# Reshaping an antibody interface on a cupin barrel

The surface this antibody Fv covered ran across the strands and adjoining loops of a cupin 2 conserved barrel domain-containing protein from Anaerolineales. It offered proline rings, aliphatic side chains and a histidine for packing, with polar groups alongside for hydrogen bonding.

Target sequence: MTQTTLYPAWQEVIQYSDAGPNPQKIIETDNFRAVIVGLNAGQKIPSHPAPASTYHFFAGTGSIIVNGERFAVQAGTTVVVPDGATRSIEAETKLAFLGAQAAQINQ

Starting Fv: VH: QVQLQQSGAELMKPGASVKISCKATGYTFTDSYMAWVKQRPGHGLEWIGEIDPEDGETNYNEKFKGKATFTADTSSNTAYMQLSSLTSEDSAVYYCARGLEKHSFLDYWGQGTTLTVSS VL: DIQMTQTTSSLSASLGDRVTISCRASQDIWFFLNWYQQKPDGTVKLLIYYENKLHSGVPSRFSGSGSGTDYSLTISNLEQEDIATYFCQQAISDPATFGGGTKLEIK

Predicted starting complex, target first:
Amino acid sequence: MTQTTLYPAWQEVIQYSDAGPNPQKIIETDNFRAVIVGLNAGQKIPSHPAPASTYHFFAGTGSIIVNGERFAVQAGTTVVVPDGATRSIEAETKLAFLGAQAAQINQ
Amino acid sequence: QVQLQQSGAELMKPGASVKISCKATGYTFTDSYMAWVKQRPGHGLEWIGEIDPEDGETNYNEKFKGKATFTADTSSNTAYMQLSSLTSEDSAVYYCARGLEKHSFLDYWGQGTTLTVSS
Amino acid sequence: DIQMTQTTSSLSASLGDRVTISCRASQDIWFFLNWYQQKPDGTVKLLIYYENKLHSGVPSRFSGSGSGTDYSLTISNLEQEDIATYFCQQAISDPATFGGGTKLEIK
């Protein structure tokens, strides 16, 4: 990445798909990645391990499950997920969020 | 060792039903999902759906609703797939495969069961 | 449904070669990409899960890479036992869909 990039509104970036989650890449480098994700109601990000991550929710309601523990999410919610933890995200309503994470699990 | 042993090849007439079995050994049967996959020559692989043997909950690919029915018998560690109203389009090799979680990668596969539907 | 495309349906290479098999998704699948090997006798094994994680017992000459919509399986130092058809699969959304396969033959 060689230039500052401005995304004035998450709504201009986000994409929803009936075929499934449709993440929109904001940045991807060797050490860092970030996406804006739209989920239609009932869609989910499947359970998986990943690097330390921050999720910030723009709109909608749903859940994030971390190492089997369920946390409710809504607009304005921020969740910090430890490196290597298993996580999944489930949309109750149409859900919008930013996910930012390290590129690899550090162990 | 995780092993999935499927029942043998089947030759069936159109309009009939068939039940394919998949016996699991080497792990706790109720701790994992069992998925079913169809392979026709020239058509690649199609995910049919999956069953949670613990509570019998199923999740079907919409394309196969009404065609495939999954059951699981926890006393014999055996998953079953029934295919109904057979047509020539159902002629294929069918695999069972284990997924550690819902919507998971399929880490161990059965040997496949060949189904031939001919008049 | 998310479509998975393997444009190369068959591929021929020599023992010891490095081979790359490509897979493209119809939308971003955020590393939820698995690779399977099907031997000529019909035996199917998982090779790579979640883009680049090597399944237990799989030789280290197999590796996966990619992000977004574009993914690759690389086989280094090709061996006779690697004669097989290789399938990619997305696992972000139901129904989990497979690529059409790439048949690998040894010259």
């Amino acid at each position: 990445m060689t230039q500052t990039t401005l995304y004035p509104a998450w709504q201009e970036v986000i994409q929803y798909s009936d075929a499934g989650p449709n993440p929109q890449k904001i940045i991807e480098t060797d050490n860092f990645r970030a996406v804006i994700v739209g989920l239609n109601a009932g869609q989910k990000i499947p359970s998986h391990p990943a690097p330390a991550s921050t999720y910030h929710f723009f709109a909608g309601t749903g859940s994030i499950i971390v190492n089997g523990e369920r946390f409710a999410v809504q607009a304005g919610t921020t969740v910090v997920v430890p490196d290597g933890a298993t996580r999944s995200i489930e949309a109750e309503t149409k859900l919008a969020f930013l996910g930012a994470q390290a590129a690899q699990i550090n162990q | 060792q995780v092993q999935l042993q499927q029942s043998g090849a089947e030759l069936m007439k159109p309009g009939a039903s068939v039940k394919i079995s998949c016996k699991a050994t080497g792990y706790t049967f109720t701790d994992s999902y069992m998925a079913w996959v169809k392979q026709r020559p020239g058509h690649g692989l199609e995910w049919i759906g999956e069953i949670d043997p613990e509570d019998g909950e199923t999740n079907y690919n919409e394309k196969f609703k009404g065609k495939a029915t999954f059951t699981a018998d926890t006393s014999s560690n055996t998953a079953y797939m029934q295919l109904s109203s057979l047509t020539s389009e159902d002629s294929a090799v069918y695999y069972c495969a284990r997924g550690l979680e819902k919507h998971s990668f399929l880490d161990y596969w059965g040997q496949g069961t060949t189904l031939t539907v001919s008049s | 449904d998310i479509q998975m495309t393997q444009t190369t349906s068959s591929l021929s290479a020599s023992l010891g070669d490095r081979v790359t098999i490509s897979c493209r998704a119809s939308q971003d699948i955020w590393f939820f990409l698995n690779w399977y090997q099907q031997k000529p006798d019909g035996t199917v094994k998982l090779l790579i899960y979640y883009e680049n994680k090597l399944h237990s017992g799989v030789p280290s000459r197999f590796s996966g890479s990619g992000s977004g919509t574009d993914y690759s399986l690389t086989i280094s130092n090709l061996e006779q036992e690697d004669i097989a058809t290789y399938f990619c699969q997305q696992a972000i959304s139901d129904p989990a869909t497979f690529g059409g396969g790439t048949k690998l033959e040894i010259k």

Every structure and effect described here was computed, and none rests on a binding measurement. Residues are numbered sequentially along each chain, not by an antibody numbering scheme.

The light chain initially made most of the contacts. Its CDR-L1 loop lay against target Pro23, Val35, Ile45, Pro46 and His48, CDR-L2 reached Ser47 to Pro49, and CDR-L3 met Ala19 and Pro21. Heavy-chain CDR-H3 approached target Lys44 and Ser47. Each round mutated the working design, meaning the best one so far.

## Around target Ser47 and CDR-L2

When heavy-chain Glu101 to Arg and light-chain Tyr50 to Trp were introduced in round 1, predicted binding declined sharply. Glu101 had hydrogen-bonded to target Ser47, while Tyr50 had bonded to that residue's backbone and packed against His48 and Pro49. The variant could not be placed reliably, and either the charge reversal or the larger ring might have been responsible.

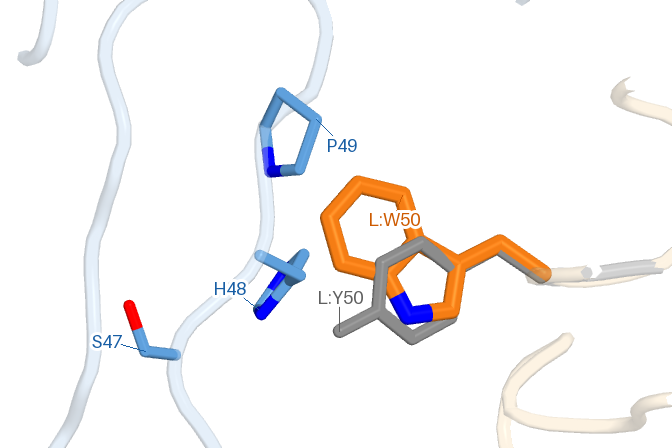
Light-chain Tyr50 to Trp is overlaid on the earlier pose near target Ser47, His48 and Pro49, with the old side chain gray, the new one orange and the target blue. The close-ups each come from a single predicted structure, whose polar contacts are dashed; the text counts only contacts that most of the models share.

Relative to the working design, light-chain Asn52 to Ser made the Fv a better predicted binder in round 2. Neither side chain touched the target consistently, and light-chain Tyr50 lost its hydrogen bond to the target Ser47 backbone, so the contacts did not explain the gain. Ser52 was carried forward.

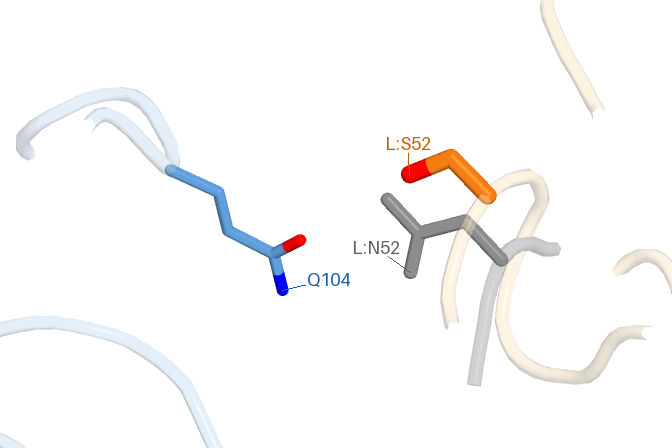
Light-chain Asn52 to Ser is shown with target Gln104.

## The light-chain contacts from target Ala19 to Pro49

Given light-chain Phe32 to Tyr and Ser93 to Asn in round 3, the Fv was expected to bind far worse. Phe32 had packed against target Ile45, Pro46 and His48, and Ser93 had hydrogen-bonded to the Ala19 backbone. No dependable pose emerged. Burying a new hydroxyl or lengthening a short hydrogen-bonding side chain could each have been costly.

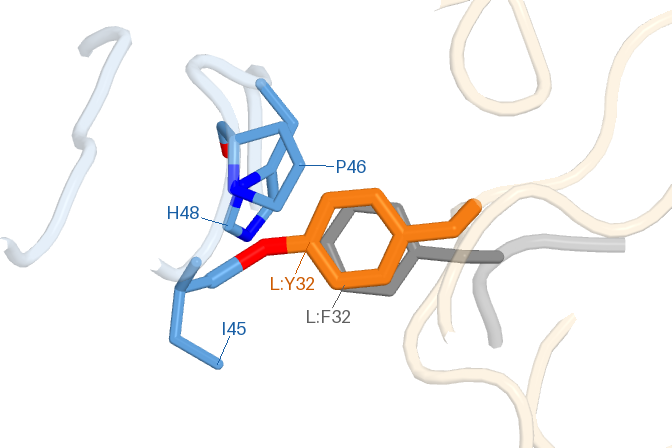
Light-chain Phe32 to Tyr is shown with target Ile45, Pro46 and His48.

In round 4, the predicted effect of light-chain Asp28 to Asn with Tyr50 to Phe was negative. Asn28 gave up the packing Asp28 had made on target Pro23, and Phe50 kept His48 but lost Pro49. The Fv shifted, bringing light-chain Tyr49 onto target Pro49 and light-chain Ile92 onto target Pro46. Meanwhile, light-chain Ile2 left target Ala19, and light-chain Gln27 lost its hydrogen bonds to target Ser17 and Gly20.

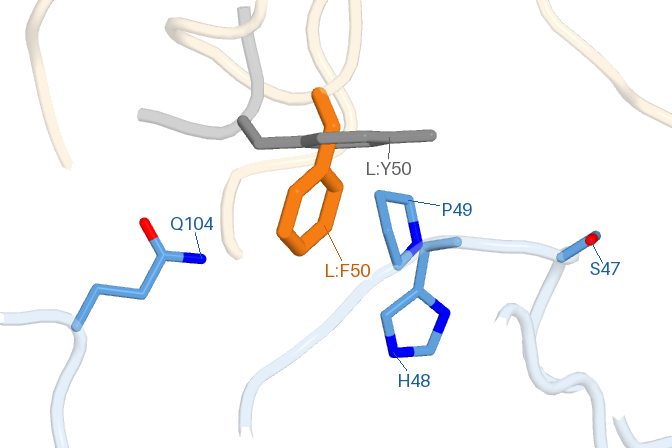
Light-chain Tyr50 to Phe is shown with target Ser47, His48, Pro49 and Gln104.

When light-chain Tyr50 to Phe was introduced alone in round 5, modelled binding fell steeply. The packing on target His48 and Pro49 gave way to an uncertain placement. Only a hydroxyl had been removed, which suggested that it mattered, although its bond to target Ser47 had already disappeared in round 2.

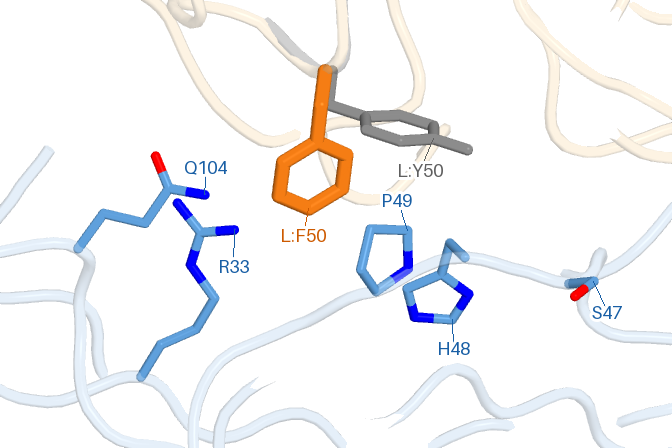
Light-chain Tyr50 to Phe is overlaid on the earlier pose near target Arg33, Ser47, His48 and Pro49.

Compared with the working design, light-chain Trp30 to Phe and Ser93 to Thr made a much poorer predicted binder in round 6. Trp30 had spanned target Pro23, Val35 and Ile45, a nonpolar patch that a smaller ring might cover less well. Threonine kept a hydroxyl but added a branch where Ser93 had met the target Ala19 backbone. The model found no clear pose, and the two effects could not be separated.

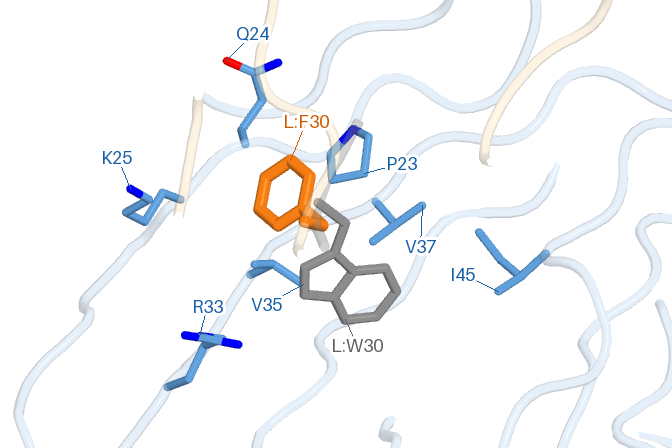
Light-chain Trp30 to Phe is shown with target Pro23, Val35 and Ile45.

With light-chain Phe32 to Leu and Lys53 to Asn in round 7, the Fv was likely to bind far worse. Leucine removed the flat ring that had rested on target Ile45, Pro46 and His48, while asparagine shortened a side chain that had lain against target Gln104. Either loss might have accounted for the unresolved pose.

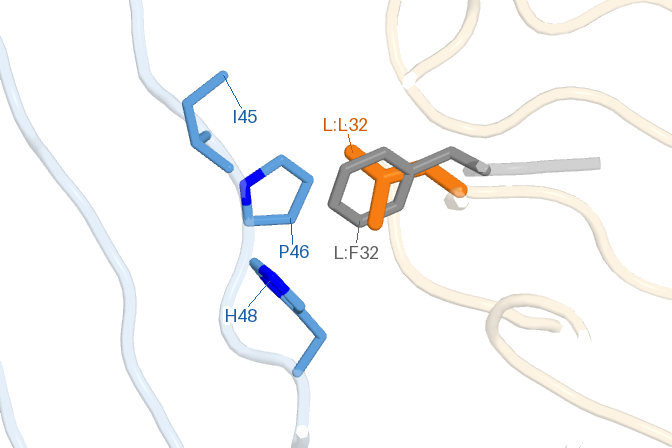
Light-chain Phe32 to Leu is shown with target Ile45, Pro46 and His48.

The computed effect of heavy-chain His103 to Asp with light-chain Tyr50 to Ile, in round 8, was strongly negative. His103 had packed on target Pro46, and Tyr50 on His48 and Pro49. No trustworthy complex was obtained. Rings often pack well against proline, and this pair replaced one with a charge and the other with a branched aliphatic group.

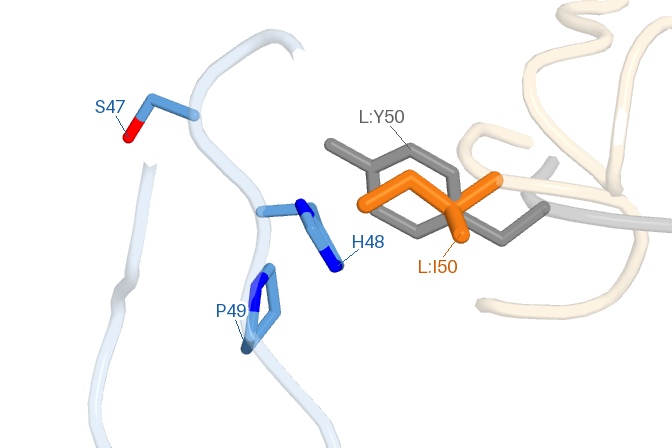
Light-chain Tyr50 to Ile is shown with target Ser47, His48 and Pro49.

When light-chain Phe31 to Lys was introduced in round 9, predicted binding held about steady. Phe31 had packed on target His48, whereas lysine found no lasting partner. In the shifted pose, heavy-chain Glu101 gained a salt bridge to target Lys44 and a hydrogen bond to the Ser47 backbone, and heavy-chain Lys102 no longer sat near the like-charged Lys44. Light-chain Trp30 reached target Lys25, but light-chain Ile2 and Gln27 lost target Ala19 and Ser17, respectively. Gains and losses may have cancelled, and the working design kept Phe31.

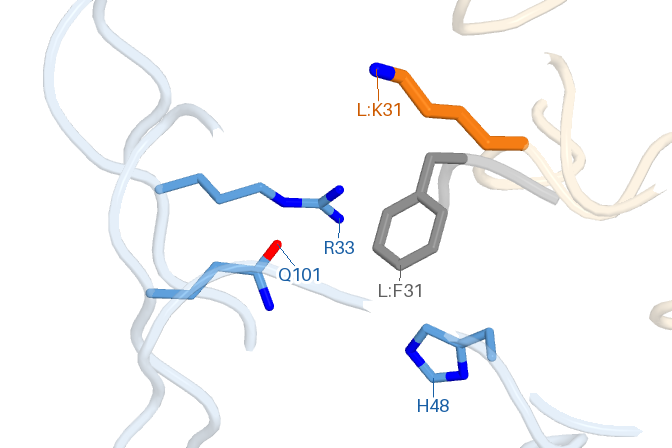
Light-chain Phe31 to Lys is shown with target Arg33, His48 and Gln101.

Relative to the working design, light-chain Phe31 to Leu and Tyr50 to Trp gave a far poorer predicted binder in round 10. Both original rings had touched target His48, and the variant had no convincing pose. Since position 31 had tolerated lysine, Trp50 was the likelier cause, though this remained an inference.

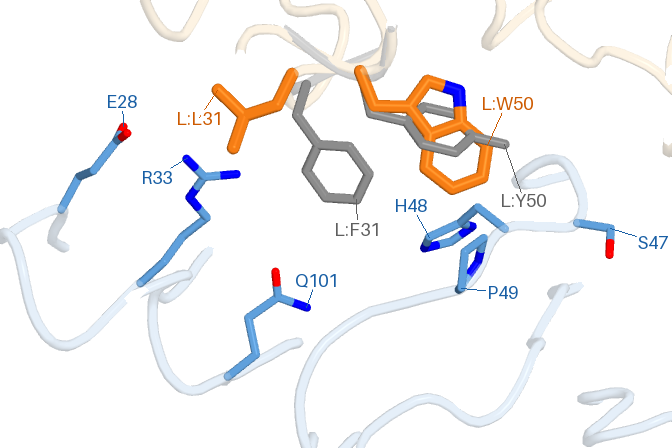
Light-chain Phe31 to Leu and Tyr50 to Trp are overlaid on the earlier pose near target Arg33, His48 and Pro49.

Given light-chain Ile92 to Phe and Ser93 to Val in round 11, the Fv was expected to bind about as well as before. Ile92 had packed on target Pro21 and Pro23, whereas Phe92 met Pro21 and Pro46. Val93 lacked a hydroxyl for the target Ala19 backbone and only grazed that loop. The pose moved, adding light-chain Tyr49 packing on target Pro49 while loosening light-chain Ile2 and Gln27 from the target's Ser17 to Gly20 stretch. New packing may have offset the lost hydrogen bonds, and neither mutation was kept.

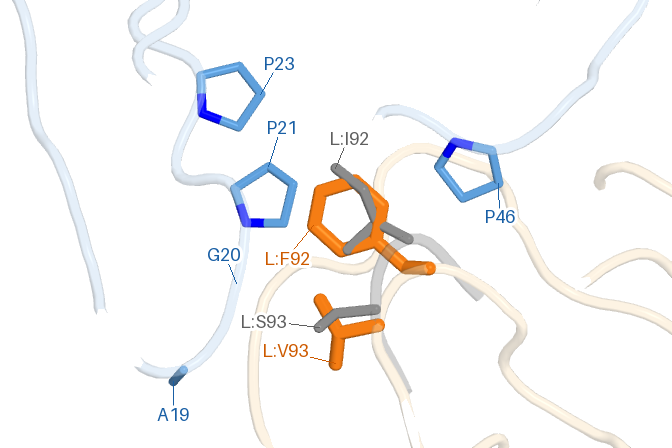
Light-chain Ile92 to Phe and Ser93 to Val are shown with target Ala19, Gly20, Pro21, Pro23 and Pro46.

In round 12, the predicted effect of light-chain Asp28 to Asn alone was strongly negative. Asp28 had simply packed on target Pro23, which did not explain why a similarly sized neutral residue left the pose undetermined. This mutation and light-chain Tyr50 to Phe each fared worse alone than together in round 4, so their computed effects were not additive.

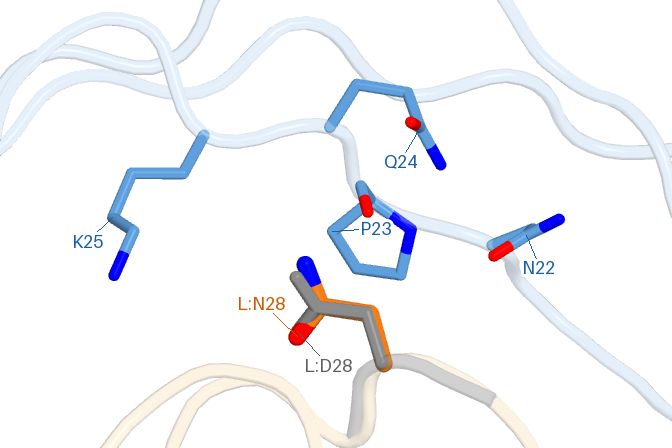
Light-chain Asp28 to Asn is overlaid on the earlier pose near target Asn22, Pro23, Gln24 and Lys25.

## Where CDR-H3 and CDR-L3 meet the target

When heavy-chain Glu101 to Phe and light-chain Ile92 to Met were introduced in round 13, modelled binding dropped sharply. A bulky ring replaced the hydrogen-bond partner of target Ser47, and a flexible chain replaced the branched one on target Pro21 and Pro23. With no reliable placement, neither change could be singled out.

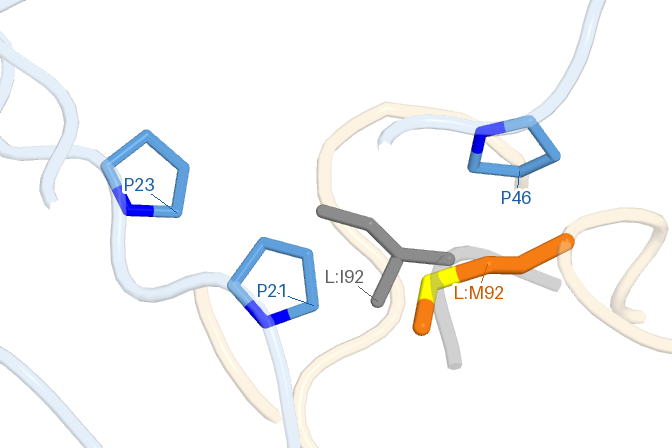
Light-chain Ile92 to Met is shown with target Pro21, Pro23 and Pro46.

Against the working design, heavy-chain Glu101 to Leu and light-chain Ala91 to Ser made a far better predicted binder in round 14. Leu101 gave up the hydrogen bond to target Ser47 and only brushed Ser47, His48, Pro49 and Thr86. Ser91, like alanine, scarcely reached target Pro46. Removing a charge may have lowered the cost of shedding water at the interface, but such light contacts explained little, and neither mutation was tested alone. Both were carried forward.

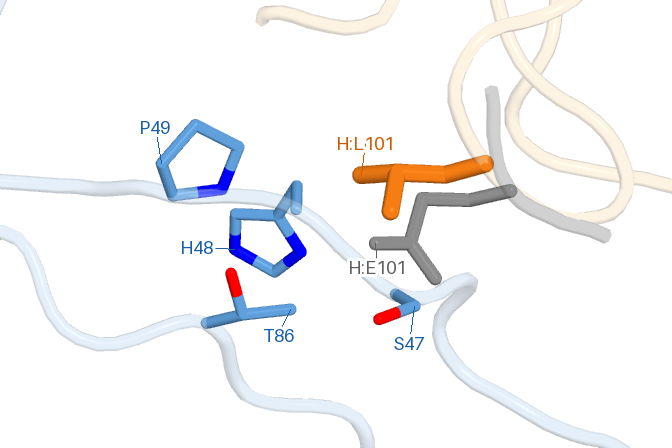
Heavy-chain Glu101 to Leu is shown with target Ser47, His48, Pro49 and Thr86.

## The rings around target Ile45 and His48

With light-chain Phe32 to Arg in round 15, the Fv was expected to bind far worse. A flexible, charged side chain replaced the ring on target Ile45, Pro46 and His48, and no credible pose remained. Together with the paired tyrosine and leucine variants, this suggested a preference for a flat, nonpolar side chain.

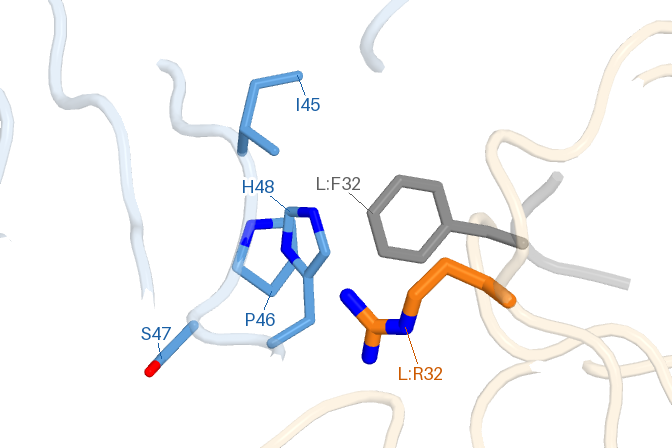
Light-chain Phe32 to Arg is shown with target Ile45, Pro46, Ser47 and His48.

The computed effect of light-chain Tyr50 to Ser in round 16 was strongly negative. Serine offered a hydroxyl but no ring to cover target His48 and Pro49, and the placement became uncertain. As phenylalanine had also fared poorly, the site appeared to favor tyrosine's combination of ring and hydroxyl.

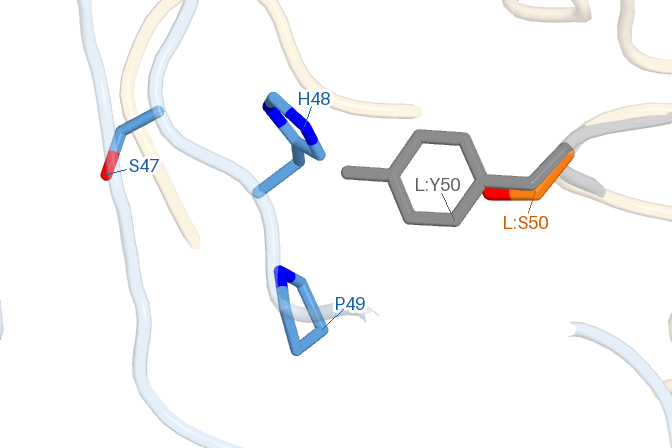
Light-chain Tyr50 to Ser is overlaid on the earlier pose near target Ser47, His48 and Pro49.

When light-chain Trp30 to Tyr and Ser91 to Phe were introduced in round 17, predicted binding declined steeply. Tyrosine offered less surface than Trp30 had laid on target Pro23, Val35 and Ile45, while phenylalanine might have crowded the spot where Ser91 grazed Pro46. The model settled on no pose that could distinguish these explanations.

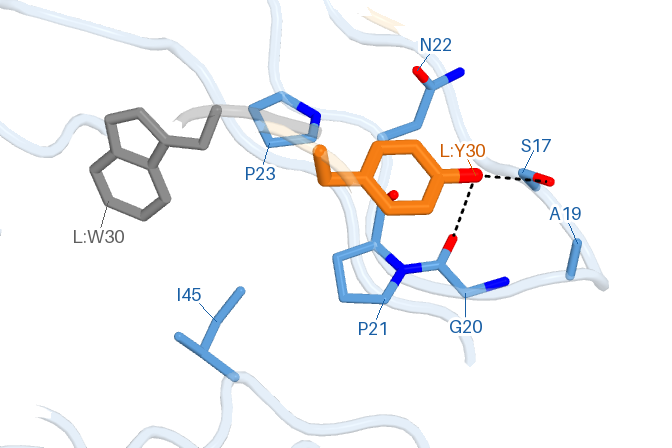
Light-chain Trp30 to Tyr is shown with target Pro21, Asn22, Pro23 and Ile45.

## The interface as a whole

The best design came from round 14 and carried heavy-chain Glu101 to Leu with light-chain Asn52 to Ser and Ala91 to Ser.

Final Fv: VH: QVQLQQSGAELMKPGASVKISCKATGYTFTDSYMAWVKQRPGHGLEWIGEIDPEDGETNYNEKFKGKATFTADTSSNTAYMQLSSLTSEDSAVYYCARGLLKHSFLDYWGQGTTLTVSS VL: DIQMTQTTSSLSASLGDRVTISCRASQDIWFFLNWYQQKPDGTVKLLIYYESKLHSGVPSRFSGSGSGTDYSLTISNLEQEDIATYFCQQSISDPATFGGGTKLEIK

It was predicted to bind far better than the start, with moderate confidence in the interface. Light-chain Glu51 now formed a salt bridge with target Arg33, and the light-chain Ser52 backbone hydrogen-bonded to target Asn106. Light-chain Ser67 bonded to target Lys25 instead of Glu28, while heavy-chain Lys102 remained near target Lys44.

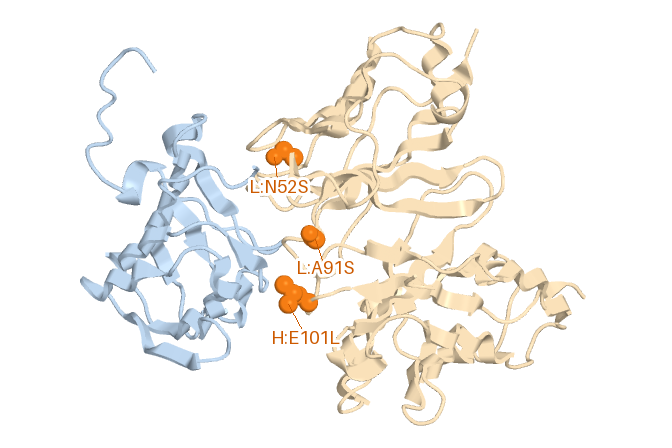
The final complex is shown with the target pale blue, the Fv pale orange and the side chains that differ from the start as orange spheres.

The predictions favored an aromatic light-chain core: Phe32 on target Ile45, Pro46 and His48, Tyr50 on target His48 and Pro49, and Trp30 on target Pro23, Val35 and Ile45, although Trp30 was only changed in pairs. They also favored keeping light-chain Asp28 beside target Pro23. Light-chain Gln27 and Ser93 supplied hydrogen bonds along target Ser17 to Pro21, but some of these could be traded for packing, and light-chain positions 31, 92 and 93 tolerated certain replacements.

At the margins, the models preferred serine at light-chain 52, and leucine at heavy-chain 101 together with serine at light-chain 91. They argued against putting a charge at light-chain 32, stripping the ring or hydroxyl from Tyr50, or neutralizing Asp28, and more tentatively against shrinking Trp30.